# Recognition of a Bacterial GIY-YIG Domain-Containing Protein by an Antibody Fv

The target is a bacterial GIY-YIG domain-containing protein: MYYLYILKSGEDNRLYIGQTKDVEKRLLRHNLGMVKATRNRRPFELIFCKEYVTRKDAVKIERYLKSLKGGVQFNEVLKRWGVAKW

The starting Fv, numbered sequentially along VH and along VL, is: VH: QVQLQESGPGLVKPSETLSLTCTVSGGSKSLRYYQWSWIRQHPGKGLEWIGYIFYKRNKLYNPSLKSRVTISVDTSKNQFSLKLSSVTAADTAVYYCAGRIVFGSSDDDERVQVWGQGTTVTVSS VL: DIQMTQSPSSLSASVGDRVTITCRASQSIFKDLNWYQQKPGKAPKLLIYAAKYLASGVPSRFSGSGSGTDFTLTISSLQPEDFATYYCQQDFEPSQAFGQGTKVEIK

Predicted structure:
């Protein structure tokens, strides 16, 4: 299984969206500073996770969410997913 | 091999609060890797989603019920619960708990979707 | 909320028949659709997840197809144990709306 995941940064309260085959290992890598894109935004907490059978499908959803660029549509998706009240 | 078991009273009086518990057994992962739902089925009708919790934080309720619904988790007892306030005869149904285990390990290639066997709740005087 | 419309609401069929049930979502749910089978007095049983993947122990006569808004469950050769009610369920959002069900009855 592949996983779409959403992390919340304790540093800036912004979200990070990714996909991975192993959420526990990936979260640990983020919090150890081993991911350049998120190194200065640590620590992170997992706030949402959803499984997909293929990497292609997980990447497709990741791209969909990123295409909303944190705008009104993105916030509505988060609300409908129960994430926005976080 | 996660198993779910619903428990609670089968008969509830109108205007009271329906309170159900789902006990989780056989799981080795922390409850934060589970997505927990309550679903009900009225006599002769289809399935109605009541609400969902992921971890202790992400909660959603069916809009038609949300003013009366509370879902919570007790990790010390491996339980999650449903409370539905101000019940009427229209709340008579079979109530199911259901869960999906979200594994964070590369060794977990199988989707785990589990349902309890259901518990019948009758709202009557 | 995402609405799931299932068709037909019931059908009558004979053992050996090919059965097709359709499900339509009110918006794209990508491939995030499950199919369940329910027999009287029993909890629903997962048949198909992610539109087309068989759940463990489900016979190969069951198949699923579709993406976006239109999905199909097919039983290639109906068996006596397949007379049941079938539900689609969107799995794109946690609200997990179900179709109204399709009762498959013996002819």
């Amino acid at each position: 299984m592949y996983y779409l995941y959403i992390l919340k940064s304790g540093e800036d309260n912004r979200l990070y969206i990714g996909q991975t085959k192993d959420v526990e290992k990936r979260l640990l890598r983020h919090n150890l500073g081993m991911v350049k894109a998120t190194r200065n935004r640590r620590p992170f907490e997992l706030i949402f996770c959803k499984e997909y059978v293929t990497r292609k499908d997980a990447v497709k959803i990741e791209r969909y969410l990123k295409s909303l660029k944190g705008g009104v549509q993105f916030n509505e998706v988060l609300k409908r997913w129960g994430v926005a009240k976080w | 091999q996660v198993q779910l078991q619903e428990s609670g009273p089968g008969l509830v009086k109108p205007s009271e609060t329906l309170s159900l518990t789902c006990t989780v057994s056989g799981g080795s992962k922390s409850l934060r890797y589970y997505q927990w739902s309550w679903i009900r089925q009225h006599p002769g009708k289809g399935l109605e989603w009541i609400g969902y919790i992921f971890y202790k934080r992400n909660k959603l309720y069916n809009p038609s019920l949300k003013s009366r619904v509370t879902i919570s988790v007790d990790t010390s007892k491996n339980q999650f619960s449903l409370k539905l306030s101000s019940v009427t005869a229209a709340d008579t149904a079979v109530y199911y708990c259901a869960g999906r285990i979200v594994f964070g390990s590369s060794d977990d290639d199988e989707r785990v979707q589990v349902w309890g066997q259901g518990t019948t709740v009758t709202v009557s005087s | 909320d995402i609405q799931m419309t299932q068709s037909p609401s019931s059908l009558s069929a004979s053992v050996g028949d090919r059965v097709t049930i359709t499900c339509r979502a009110s918006q794209s749910i990508f491939k995030d659709l499950n199919w369940y089978q329910q027999k009287p007095g029993k909890a629903p049983k997962l048949l198909i997840y992610a539109a087309k993947y068989l759940a463990s122990g489900v016979p190969s006569r069951f198949s699923g197809s579709g993406s976006g808004t239109d999905f199909t469950l097919t039983i290639s050769s109906l068996q006596p144990e397949d007379f049941a009610t079938y539900y689609c369920q969107q799995d794109f959002e946690p609200s997990q709306a179900f179709g109204q069900g399709t009762k498959v009855e013996i002819k």

Structures and outcomes are computed, not measured, so each verdict on binding is a prediction from a modeled interface.

## The CDR-H3 backbone and the VL acids

Round 1 tests VH G104A/E110W, which is expected to bind more weakly than the starting design. VH G104 forms a backbone-to-backbone hydrogen bond with target V23, whereas alanine only grazes target Y3. VH E110 brushes target M1, and tryptophan there finds no lasting partner. Glycine may allow a backbone shape that alanine resists, although the two mutations cannot be judged separately.

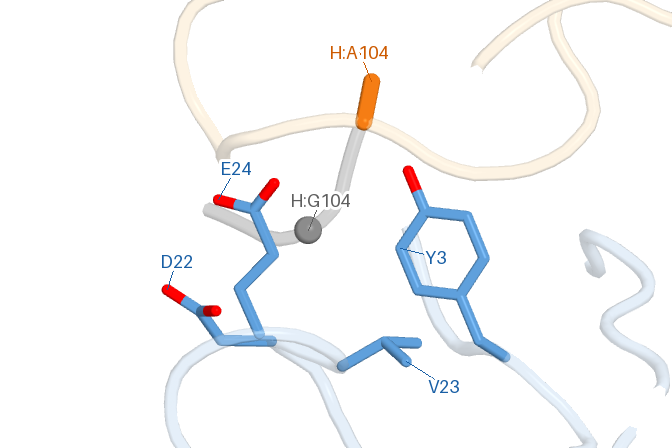
VH G104A near target Y3, D22, V23 and E24, with the old side chain gray, the new one orange and target residues blue. Here and below, any dashes link polar atoms that lie close in one sampled model; a bond that most other predictions lack is treated as absent in the text.

In round 2, VL D32N/E93D is thought to leave the Fv less able to bind. VL D32 forms a salt bridge with target K50 and a hydrogen bond with target Y52, and neutral asparagine keeps neither. The shorter acid at VL 93 retains its packing on target R80 and W81 and its salt bridge with the arginine, so the lost charge at VL 32 is the likelier cause.

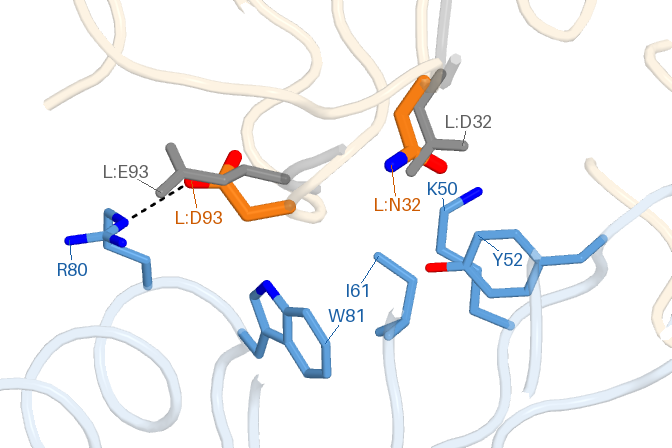
VL D32N/E93D with target K50, Y52, I61, R80 and W81.

## CDR-L1 at the helix and CDR-H2 at the strand

Round 3 pairs VH R111G with VL F30I, and the short version is likely much worse binding. VH R111 lies against target M1 and E51 and forms a salt bridge with the latter, while VL F30 covers K60, I61 and Y64 on a target helix. Glycine cannot supply that charge, and isoleucine lacks the broad ring, but the variant cannot be placed reliably, so its contacts are unknown.

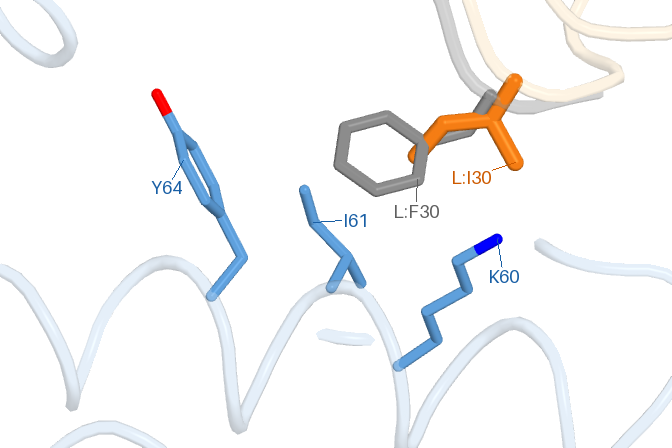
VL F30I with target K60, I61 and Y64.

Round 4, VH F54K with VL F30E, is predicted to bind far more weakly than the working design. Two aromatic rings, one against target C49 and one on the helix, give way to charged side chains. No dependable complex emerges. The cost of stripping water from charges at packing sites is a plausible explanation.

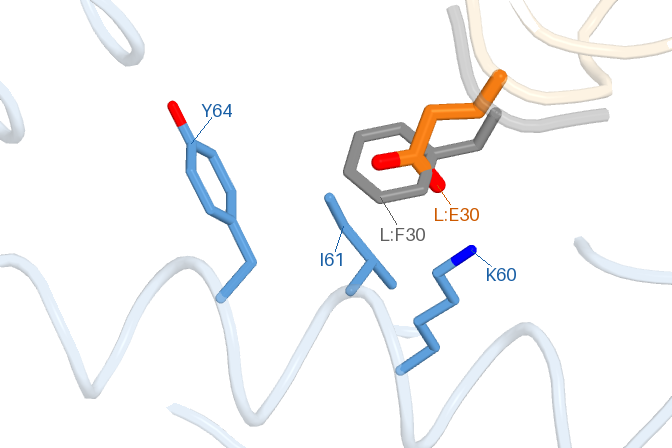
VL F30E with target K60, I61 and Y64.

In round 5, VH N58L with VL F30W is thought to reduce binding. VH N58 hydrogen-bonds to the backbone of target I47 and rests on target G82. Leucine's side chain cannot form that bond, and tryptophan may fit the helix less well than phenylalanine, but the modeled arrangement is too uncertain to confirm either idea.

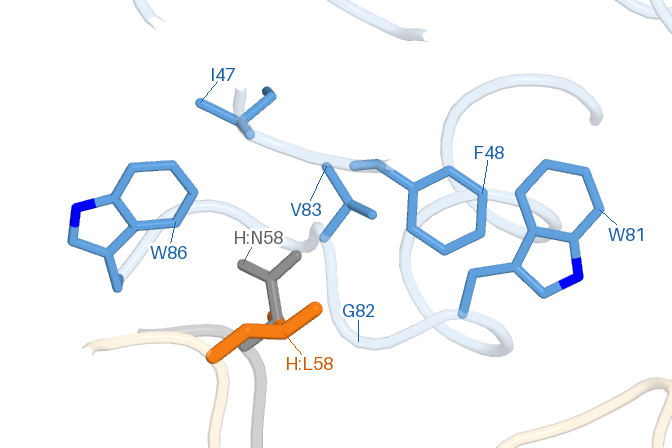
VH N58L with target I47, F48, W81, G82, V83 and W86.

For round 6, VH N58F/G104R, the verdict is likely worse binding. VH F58 packs against target I47 and V83 but lacks asparagine's hydrogen bond. VH R104 makes a backbone hydrogen bond to target Y3 and a salt bridge with target E51, while VH R111 loses its hold on that same glutamate. The new arginine appears to replace an ion pair instead of adding one.

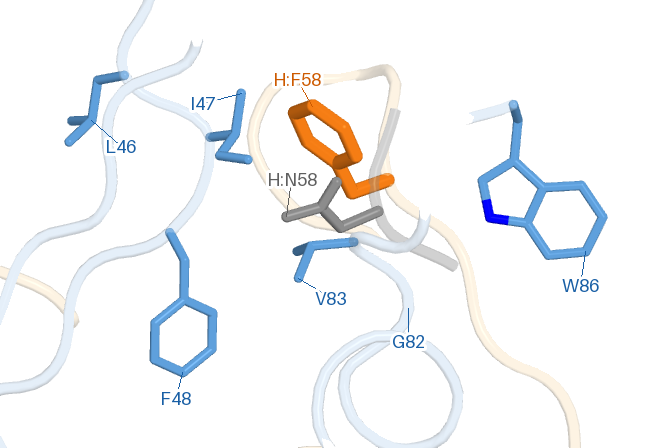
VH N58F with target L46, I47, F48, G82, V83 and W86.

## The charged rim and the central strand

Round 7 introduces VH Y33H/S106E, which is expected to bind far more strongly than the working design. Histidine at VH 33 keeps tyrosine's hydrogen bond and packing with target E24. VH S106 only skims target K21, whereas glutamate packs against it, bonds to it backbone to backbone and forms a salt bridge with target K25. VH R32 also gains a salt bridge with target E24. These gains seem to outweigh the like charge of nearby target D22, though neither mutation is tested alone. Both enter the working design.

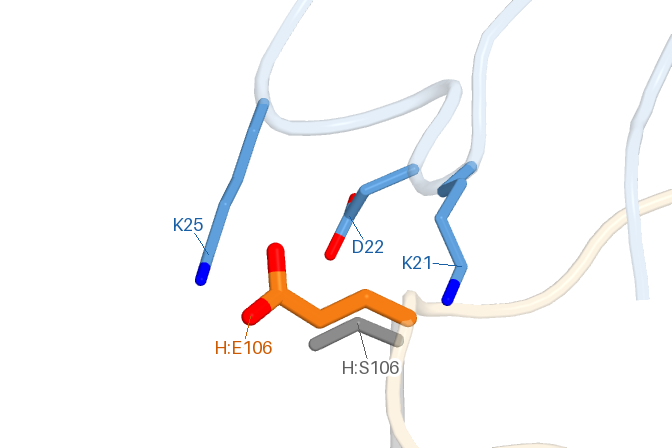
VH S106E with target K21, D22 and K25.

In round 8, VH R100M with VL Y49W is thought to leave the Fv much less able to bind. Methionine removes a positive charge near target K50 but makes no steady contact. The framework tryptophan keeps target V53 and adds target M1. These local changes look harmless and do not explain the result. Elsewhere, however, hydrogen bonds from VH K59 to target G82 and from VL E93 to target W81 disappear, which suggests a wider shift.

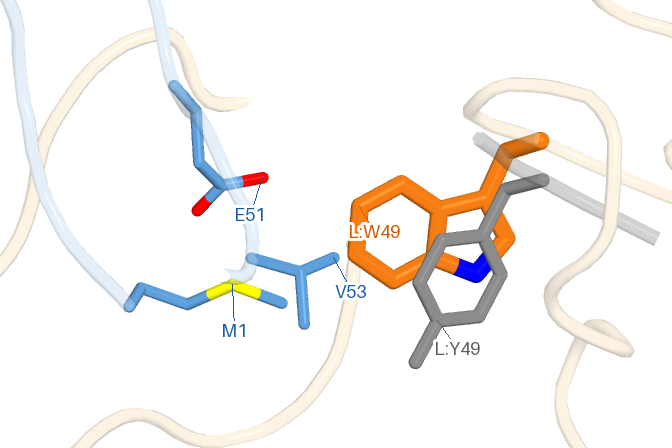
VL Y49W with target M1, E51 and V53.

Round 9 combines VH V102W with VL D32W, and binding is likely much worse. VH V102 sits against target C49, and VL D32 pairs with the adjacent target K50. The variant has no trustworthy placement. Two bulky rings may crowd this strand, and the acid needed for the salt bridge is gone.

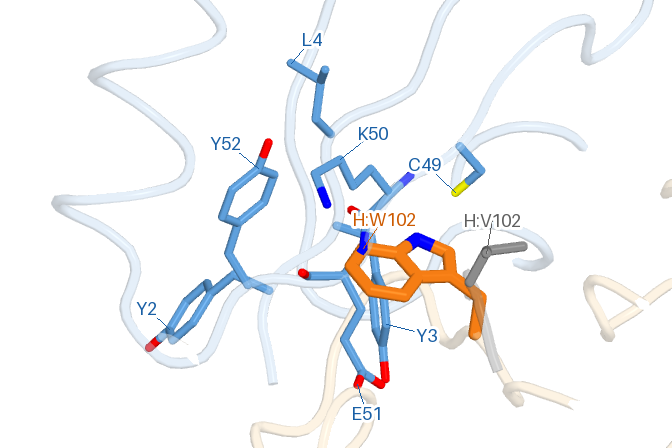
VH V102W, laid onto the earlier design's pose, with target Y2, Y3, L4, C49, K50, E51 and Y52.

Round 10, VH V102D with VL F30Y, is predicted to show far weaker binding than the working design. Aspartate brings a charge to valine's nonpolar contact with target C49, and tyrosine adds a hydroxyl to the ring on the target helix. Either polar group could be costly to bury, but the model settles on no reliable arrangement.

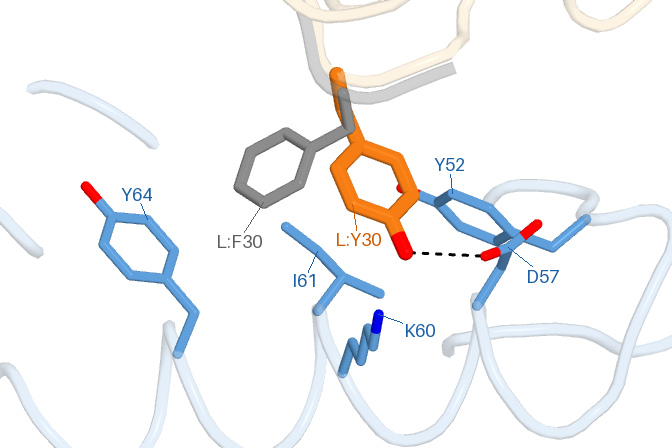
VL F30Y with target Y52, D57, K60, I61 and Y64.

In round 11, VH R100L/G104S is expected to weaken binding. Leucine, like methionine before it, removes the charge near target K50 without finding a partner. Serine preserves the backbone hydrogen bond that VH G104 makes to target Y3 in the working design. VH E106, however, loses its backbone bond and packing with target K21, perhaps because the loop changes shape.

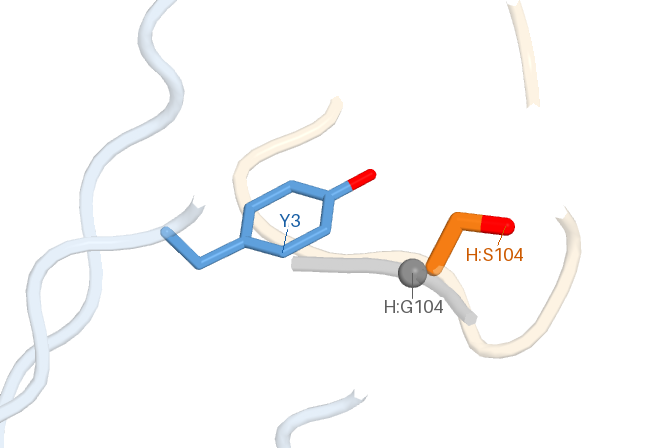
VH G104S with target Y3.

## The surface around target E24 and L46

For round 12, VH F103M/S105G, the short version is likely better binding. Methionine keeps phenylalanine's packing on target V23, E24, L46 and C49 while giving up target Y3. Glycine at VH 105, like serine, hardly engages the target. Elsewhere, VH R100 gains a salt bridge with target E51, VH F54 packs against target C49 and VH L60 reaches target W81, though VH G104 loses its bond to target Y3. A more pliable loop may let the Fv seat better. Both mutations are carried forward.

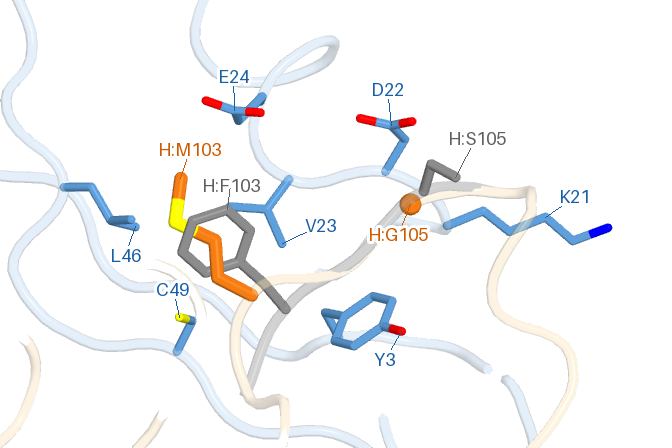
VH F103M/S105G with target Y3, K21, D22, V23, E24, L46 and C49.

Round 13, VH H33W with VL K31I, is expected to bind far more weakly than the working design. VH H33 hydrogen-bonds to and packs against target E24, and VL K31 forms a salt bridge with target D57. Isoleucine cannot keep that ion pair, and tryptophan may not fit where histidine and tyrosine do. With no credible complex, the blame remains unassigned.

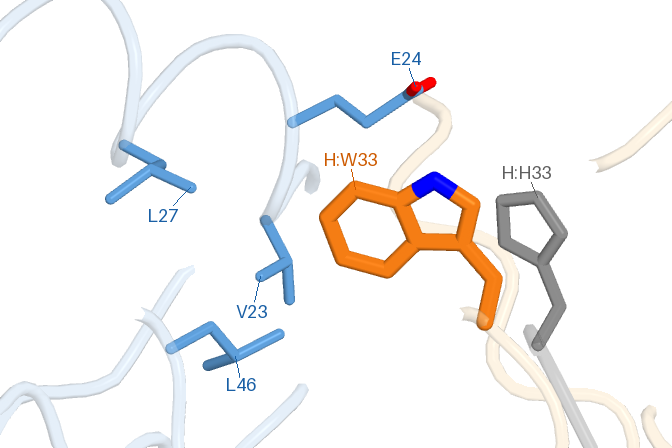
VH H33W with target V23, E24, L27 and L46.

In round 14, VH M103A with VL D32G is thought to leave the Fv far less able to bind. Alanine retains target C49 but no longer reaches target V23, E24 or L46. VL D32 only brushes target K50, Y52 and I61 at this stage, and glycine has no stable contact. Lost packing at VH 103 therefore seems the larger cost, accompanied by broken hydrogen bonds from VH R57 to target A84 and from VH E106 to target K21.

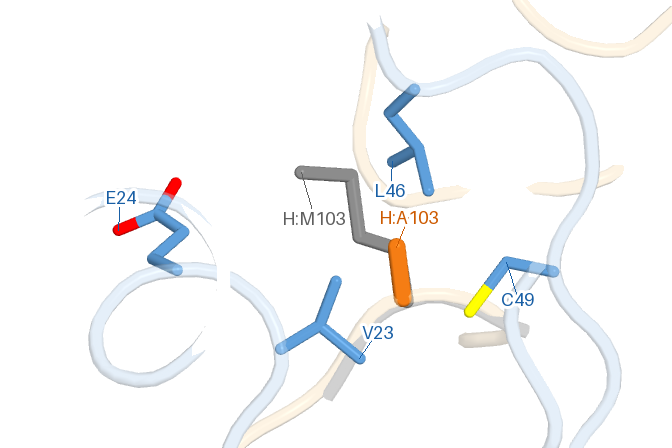
VH M103A with target V23, E24, L46 and C49.

Round 15 tests VH F54W/I101L, and the verdict is likely better binding. Tryptophan moves the packing at VH 54 from target C49 to target L46 and I47, while leucine, like isoleucine, only grazes target E51. VH H33 stops packing on target E24 but keeps its hydrogen bond. The larger ring against aliphatic residues plausibly explains the gain, though an indirect effect of leucine cannot be excluded. Both mutations are kept.

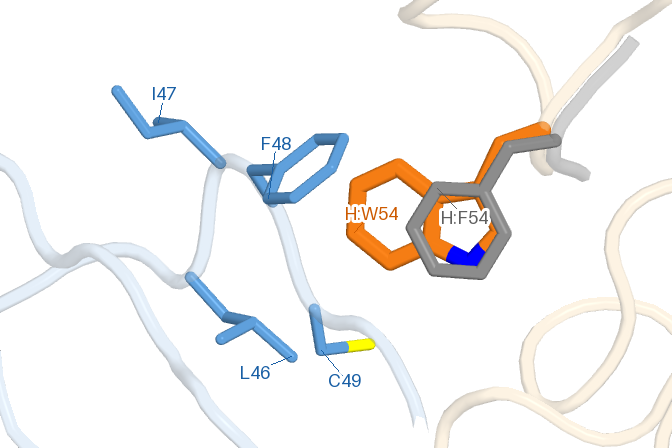
VH F54W with target L46, I47, F48 and C49.

## The whole interface

The best design carries VH Y33H/F54W/I101L/F103M/S105G/S106E with VL unchanged. Its interface is modeled with confidence, and it is predicted to bind far better than the start.

Its sequence is: VH: QVQLQESGPGLVKPSETLSLTCTVSGGSKSLRHYQWSWIRQHPGKGLEWIGYIWYKRNKLYNPSLKSRVTISVDTSKNQFSLKLSSVTAADTAVYYCAGRLVMGGEDDDERVQVWGQGTTVTVSS VL: DIQMTQSPSSLSASVGDRVTITCRASQSIFKDLNWYQQKPGKAPKLLIYAAKYLASGVPSRFSGSGSGTDFTLTISSLQPEDFATYYCQQDFEPSQAFGQGTKVEIK

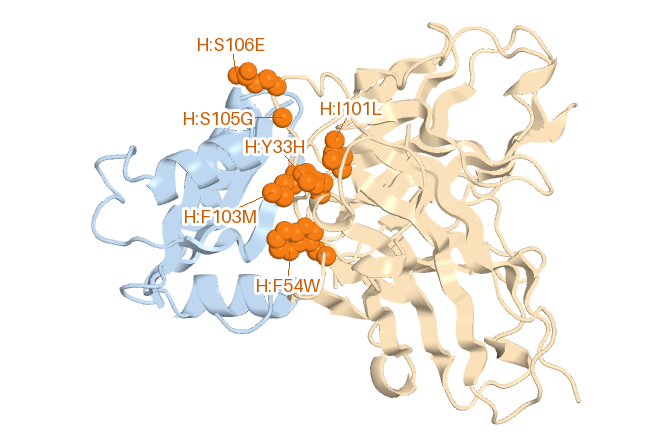
The final complex, with the target pale blue, the Fv pale orange and side chains that differ from the start as orange spheres.

The predictions favor nonpolar packing along the target strand: tryptophan at VH 54 on target L46 and I47, compact valine at VH 102 on target C49, and methionine at VH 103 reaching across to target V23 and E24. Phenylalanine is favored at VL 30 on the helix, while VL F92, VL P94 and VH L60 surround target W81.

Around this packing, they favor matched polar groups. These include glutamate at VH 106 beside target K21 and K25, histidine at VH 33 for target E24, and asparagine at VH 58 for the target backbone. Salt bridges join VL D32 to target K50, VL K31 to target D57, and VH R100 and R111 to target E51. Glycines at VH 104 and 105 may help the loop fit.

The predictions disfavor putting charges at packing sites, removing paired charges, truncating VH 103, or replacing VL F30 or VH G104. They also argue against discarding VH R100 merely because it lies near a like charge. Since every round changes two residues, each single-position preference remains an inference.